Engineer: The target is the resolvase/invertase-type recombinase catalytic domain-containing protein from Amycolatopsis, possibly just one domain of it: MTASSLLSVPTLSADDKPTALLPAPPAYGYLRVPVDVPDRRARELELAVIRFAESRSLNFVSFFFDSDFGVRGGFTELVAELVRANARHVVVPSLRHLARHARLQDAMQDRLVLDAGAEVHAVWHSEAGCRERWVSGSAGADA

The starting minibinder is: SAEEILEEMAELAELLIGADPEAREIFRELYEWYRDEYERLSASGNPEEIEEFLKKFRKWLKEFKEYIKEQLEEERRRRRRRRQ

Modelled complex:
Amino acid sequence: MTASSLLSVPTLSADDKPTALLPAPPAYGYLRVPVDVPDRRARELELAVIRFAESRSLNFVSFFFDSDFGVRGGFTELVAELVRANARHVVVPSLRHLARHARLQDAMQDRLVLDAGAEVHAVWHSEAGCRERWVSGSAGADA
Amino acid sequence: SAEEILEEMAELAELLIGADPEAREIFRELYEWYRDEYERLSASGNPEEIEEFLKKFRKWLKEFKEYIKEQLEEERRRRRRRRQ
Repeated sequence: MTASSLLSVPTLSADDKPTALLPAPPAYGYLRVPVDVPDRRARELELAVIRFAESRSLNFVSFFFDSDFGVRGGFTELVAELVRANARHVVVPSLRHLARHARLQDAMQDRLVLDAGAEVHAVWHSEAGCRERWVSGSAGADA
Repeated sequence: SAEEILEEMAELAELLIGADPEAREIFRELYEWYRDEYERLSASGNPEEIEEFLKKFRKWLKEFKEYIKEQLEEERRRRRRRRQ
């Protein structure tokens, strides 16, 4: 019997769908350890990611890591693991762990959705919504 | 094409000589992302995925280049006013 056979049987009511009936979905963490982040801070970020996943009733599995520059091998391995495990949840401390600029943050989130069907949850949202900076340059002409 | 991307990056690198260190770090992230993604997609051998990636990345480079040009022009205006 395959999991697809089990999924074809029950059709849940649209009004009420208790989440407690489903197994806790797996979640993975992703961290970039920038050259300006101390080791103690990196450990704090790891704990924050784990606590966040637990607060959302996710089954935290493991982390993937990259440095602040160079090859993003950890991100590549993360995508491969999400596909292998059919996992749909990634947790980061903030979107700056994906990239410094909103355009690339958006591209990396799109990659996760397109390849693995996974979404990113950020523990903290400060400076996360800077995706319009390149577009907003034309708005300054009105002022 | 990949050759057009490299030409855009070279032009952008020249513009970035006068830009903020943060803008240079963003450019480095874009270059590293392009290199990694292009190598990954080339290994898969799917030409449709490669073409879609190149199209999206070229659009990003063009938008980023215009942003940098606007910042540099604003800085030149500020310098001219200060010299007086």

Analyst: Every structure and binding outcome here is computed, not measured.

Engineer: The first candidate has tryptophan in place of both Arg40 and Glu63 of the binder. Is that worth keeping?

Analyst: No, predicted binding declines. Neither the starting design, our parent, nor this candidate docks convincingly, so contacts offer no explanation, and the two mutations' effects can't be separated.

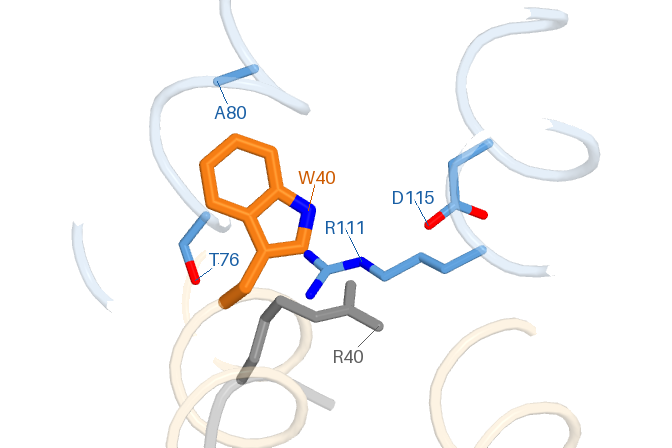
Tryptophan in place of Arg40, with the old side chain gray, the new one orange, and target residues including Arg111 and Asp115 blue. In every panel, a dashed line is a polar contact in that particular model; the text goes by what most predictions agree on, which may be fewer bonds.

Engineer: How would binding shift with leucine in place of Trp33, on the binder's second helix?

Analyst: It would likely weaken. Leucine offers less surface for packing, but with neither version reliably placed, that reason is a guess.

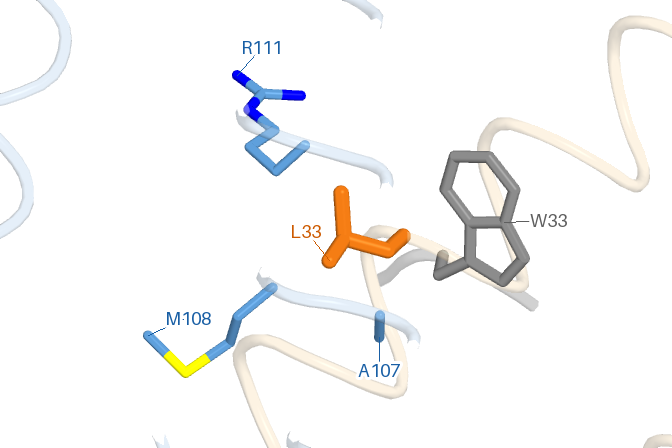
Leucine in place of Trp33, with target Ala107, Met108 and Arg111.

Engineer: Explain what glycine in place of Arg28, on the same helix, does.

Analyst: It leaves predicted binding about the same, with the binder's position still uncertain. The parent stays.

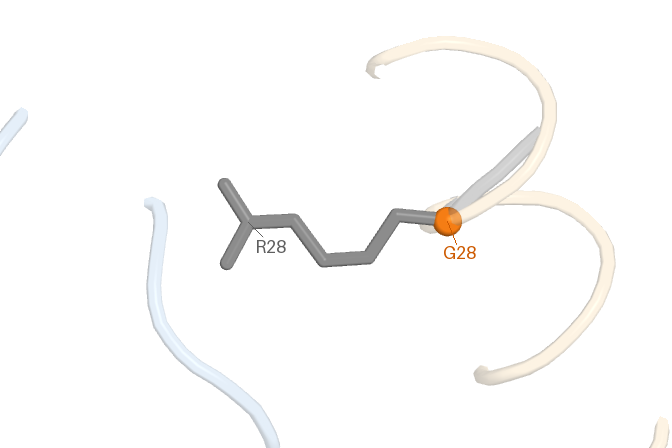
Glycine in place of Arg28, with no target residue close enough to draw.

Engineer: How does arginine in place of Lys69, on the third helix, alter recognition?

Analyst: Modelled recognition is essentially unchanged. The swap preserves the positive charge, and no dependable pose emerges, so it isn't adopted.

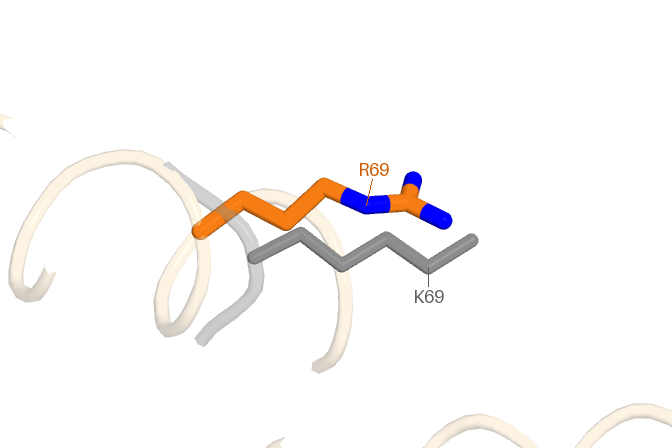
Arginine in place of Lys69, with no target residue close enough to draw.

Engineer: If I drop leucine in place of Glu63, also on the third helix, do I miss a better binder?

Analyst: No, predicted binding declines. Both candidates that remove this acid fare worse, hinting that its charge matters, though neither has a trustworthy pose.

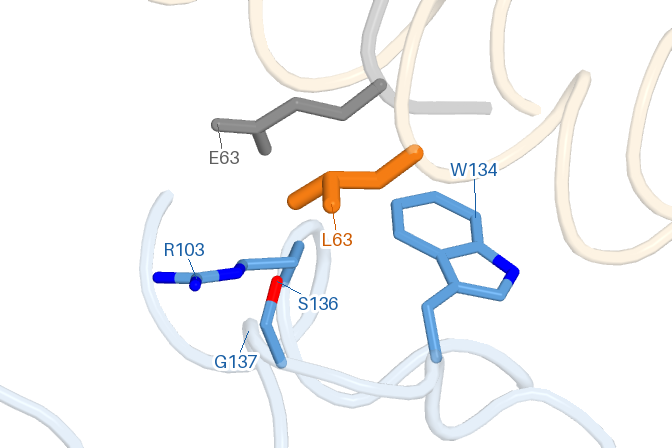
Leucine in place of Glu63, with target residues including Arg103 and Trp134.

Engineer: Is glutamine in place of Arg40, on the second helix, worth adopting?

Analyst: No, binding is expected to weaken. Glutamine is polar but uncharged, so the lost charge may matter, though there is still no reliable interface to inspect.

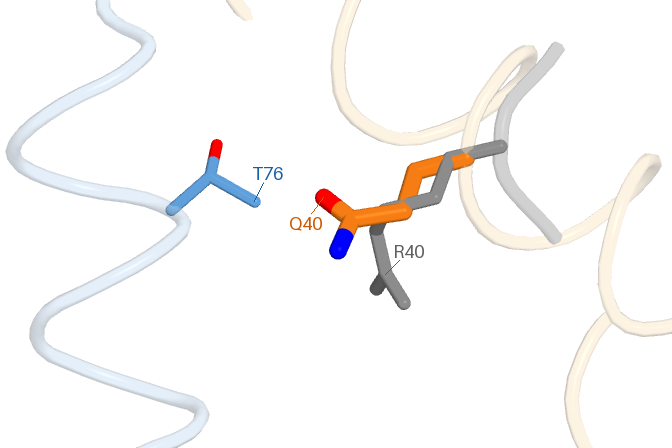
Glutamine in place of Arg40, with target Thr76.

Engineer: How would binding shift with lysine in place of Glu25, on that same helix?

Analyst: It is predicted to strengthen greatly, and this becomes the parent. The binder now docks convincingly, with Lys25 lying against target Phe69 and Arg100. Its long hydrocarbon stem may suit that surface, but its positive tip is near the equally positive Arg100, so the contacts don't fully explain the gain.

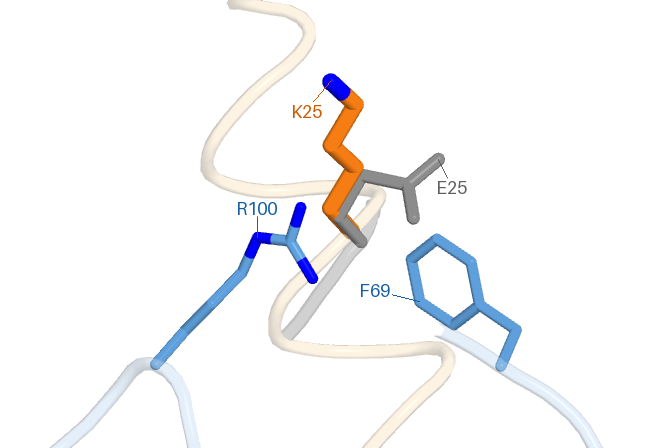
Lysine in place of Glu25, with target Phe69 and Arg100.

Engineer: Trp60, on the binder's third helix, rests against target Arg103, Leu104 and Ala107. Explain what methionine in its place does.

Analyst: It enhances predicted binding and is carried forward. Met60 keeps Arg103 and Leu104 but loses Ala107, while binder Glu37 gains contact with target Arg111. A slimmer, flexible side chain may let the helices settle better against the target.

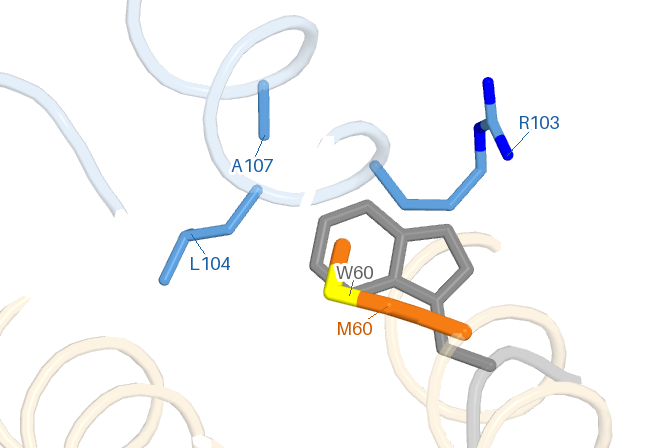
Methionine in place of Trp60, with target Arg103, Leu104 and Ala107.

Engineer: Ile26, on the second helix, packs against target Arg100 and His101. How does glutamate in its place alter recognition?

Analyst: Modelled recognition worsens. Glu26 touches the same residues but forms no salt bridge with Arg100. This spot probably favors hydrophobic packing, and a partly buried charge is costly.

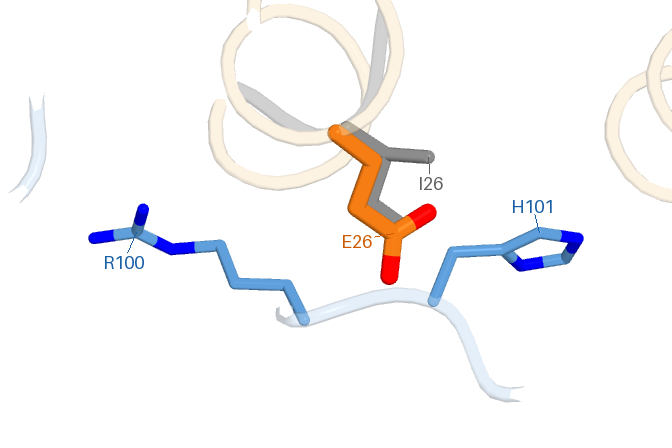
Glutamate in place of Ile26, with target Arg100 and His101.

Engineer: Binder Glu22 forms salt bridges with target Arg96 and Arg100, and binder Phe64 grazes target His101. Would dropping a candidate with isoleucine in place of Glu22 and tyrosine in place of Phe64 mean missing a better binder?

Analyst: No, predicted binding falls sharply and the pose becomes unreliable. Isoleucine cannot form those salt bridges, but tyrosine's added hydroxyl could also hurt, so neither mutation takes the blame alone.

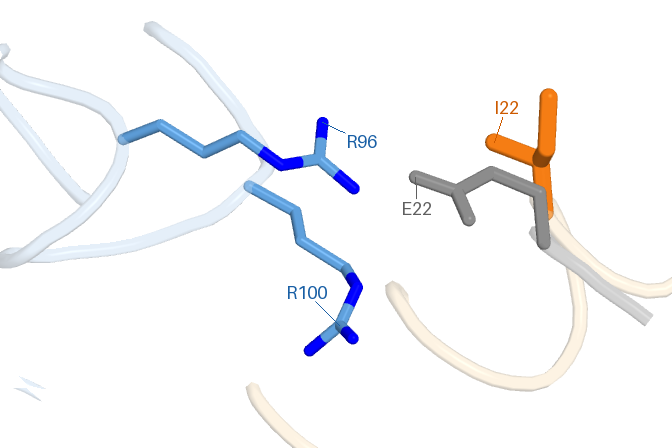
Isoleucine in place of Glu22, overlaid on the parent's pose, with target Arg96 and Arg100.

Engineer: Binder Glu32 lies against the target loop at Phe69 and Gly70, hydrogen bonding to the Gly70 backbone. Is arginine in its place worth keeping?

Analyst: No, predicted binding is far weaker. Arg32 on the binder only brushes target Phe69, Gly70 and Arg72, and binder Ile26 loses its packing on target Arg100. The likely costs are the missing hydrogen bond and a positive charge facing an arginine-rich surface.

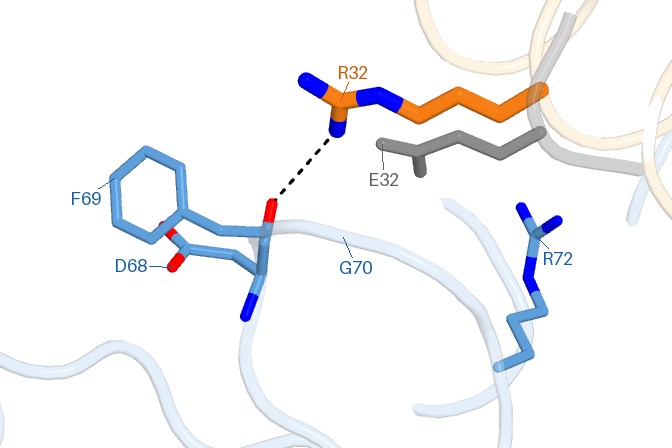
Arginine in place of Glu32, with target Asp68, Phe69, Gly70 and Arg72.

Engineer: Back to Phe64 on the third helix, with its light touch on target His101. How would binding shift with glutamine in its place?

Analyst: It would likely weaken greatly. Gln64 does hydrogen bond to His101, and binder Glu29 gains contact with target Ala99, but binder Lys59 comes near the like-charged target Arg103. Phenylalanine may support the binder's own core, a role that polar replacements could disturb.

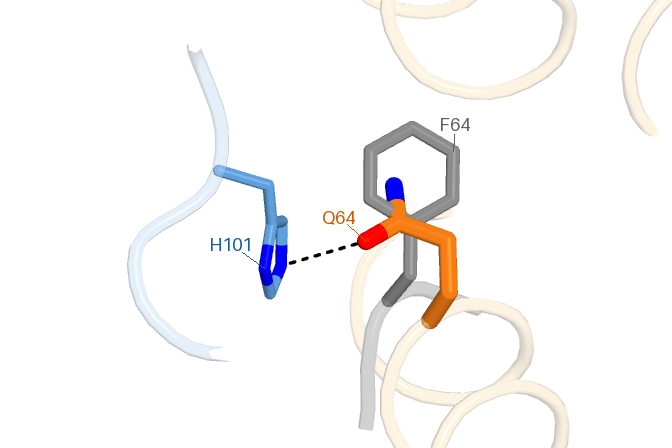
Glutamine in place of Phe64, with target His101.

Engineer: Explain what arginine in place of Glu49 together with leucine in place of Tyr67 does. Both are on the third helix, and neither old residue touches the target consistently.

Analyst: The pair enhances predicted binding, giving a new parent. Leu67 packs against target Cys130, while Arg49 just reaches target Leu114 and Asp115. A new hydrophobic contact and a more suitable charge near Asp115 are both plausible contributors.

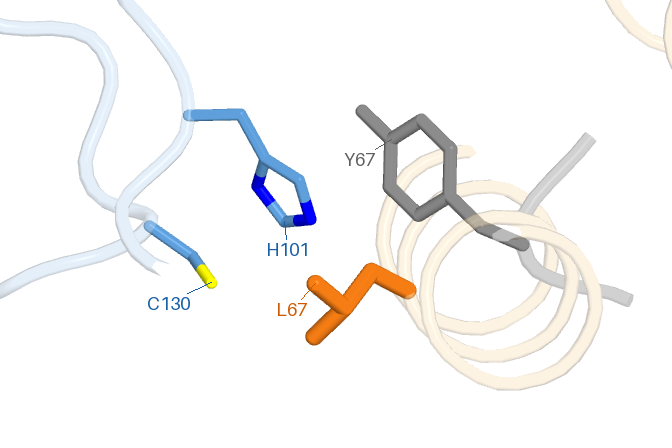
Leucine in place of Tyr67, with target His101 and Cys130.

Engineer: How does lysine in place of that Arg49, which skims target Leu114 and Asp115, alter recognition?

Analyst: Predicted recognition is about the same, so arginine stays. Lys49 has no lasting target contact. Elsewhere, binder Ala23 and Ile68 meet target Trp134, and binder Glu29 nears the like-charged target Asp68. Arginine's light contacts seem dispensable, though positive charge here might still help.

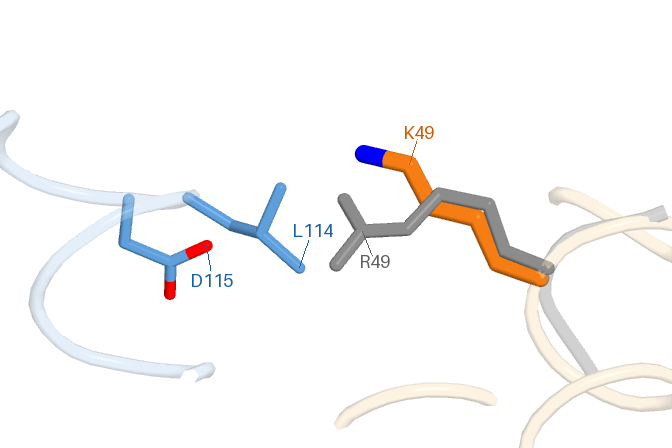
Lysine in place of Arg49, with target Leu114 and Asp115.

Engineer: Binder Glu29 forms salt bridges with target Arg32 and Arg100, packs against Phe69 and Arg100, and hydrogen bonds to the Arg100 backbone. If I drop aspartate in its place, do I miss a better binder?

Analyst: No, predicted binding declines. Asp29 keeps the backbone bond and the bridge to target Arg32, but pairs with Arg72 instead of Arg100 and loses its packing. Binder Trp33 also loses contact with target Ala107. With the charge unchanged, glutamate's extra reach is probably what matters.

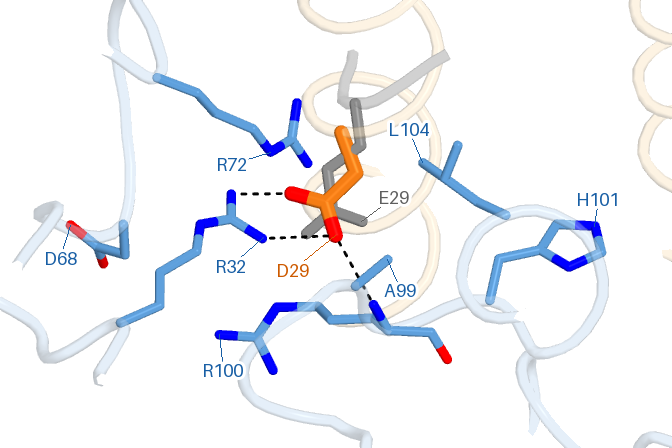
Aspartate in place of Glu29, with target residues including Arg32, Arg72 and Arg100.

Engineer: Glu37, on the second helix, forms a salt bridge with target Arg111. Is phenylalanine in its place worth adopting?

Analyst: No, predicted binding drops steeply, and the binder no longer docks convincingly. A bulky neutral ring cannot replace that charge pair, which may anchor this part of the helix.

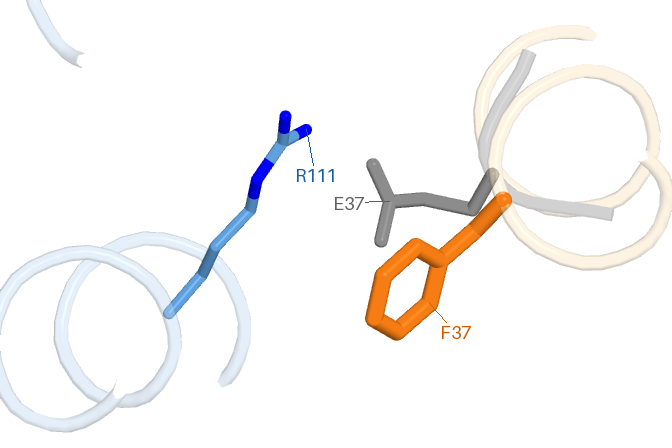
Phenylalanine in place of Glu37, with target Arg111.

Engineer: Asp20, in a binder loop, has no persistent target contact. How would binding shift with serine in its place?

Analyst: It would probably not shift much, so the parent stays. Ser20 only grazes target Val135, which suggests a peripheral position.

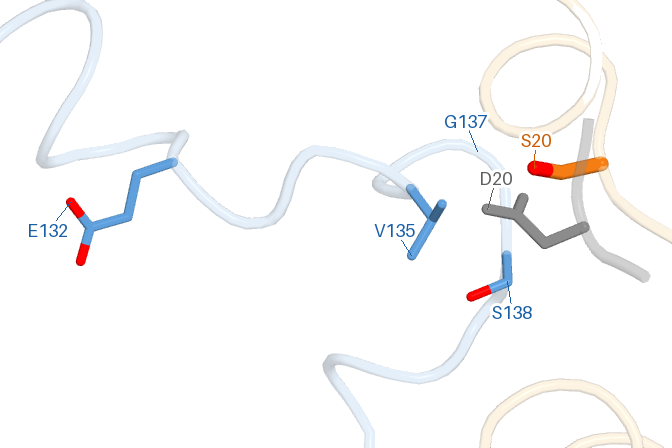
Serine in place of Asp20, with target residues including Glu132 and Val135.

Engineer: Which design is best overall?

Analyst: The one carrying Lys25, Arg49, Met60 and Leu67, which has a confidently modelled interface and far better predicted binding than the start: SAEEILEEMAELAELLIGADPEARKIFRELYEWYRDEYERLSASGNPERIEEFLKKFRKMLKEFKELIKEQLEEERRRRRRRRQ

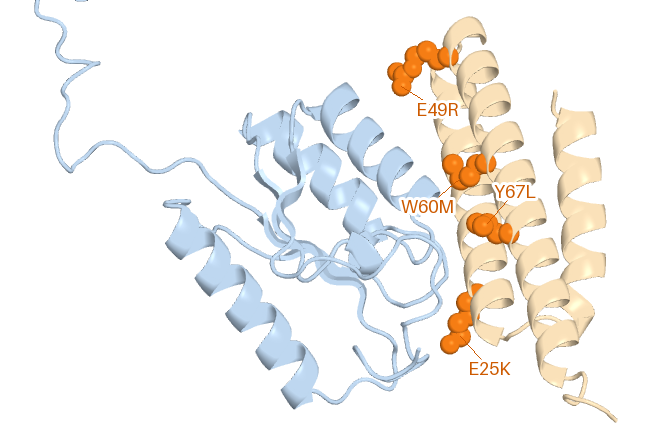
The final complex, with the target pale blue, the binder pale orange, and side chains that differ from the start as orange spheres.

Engineer: What does this target want from a binder?

Analyst: The predictions favor acids facing its arginines, mostly from the binder's second helix. Binder Glu22 pairs with target Arg96 and Arg100, Glu29 with Arg32 and Arg100, Glu37 with Arg111, and Glu63, on the third helix, with Arg103. Binder Glu32 holds the target's Gly70 backbone. Two positive binder residues also fit: Lys25 against target Phe69, and Arg40 bridging to target Asp115.

Among these charges, they favor hydrophobic packing. Binder Trp33 spans target Phe75, Leu104, Ala107, Met108 and Arg111. Binder Ile26 and Leu30 meet target His101, flexible Met60 rests on target Leu104, and Leu67 reaches target Cys130.

On the binder, the predictions argue against shrinking Trp33 or Glu29, putting an acid at 26, making 64 polar, reversing the charge at 32, or removing it at 37, 40 or 63.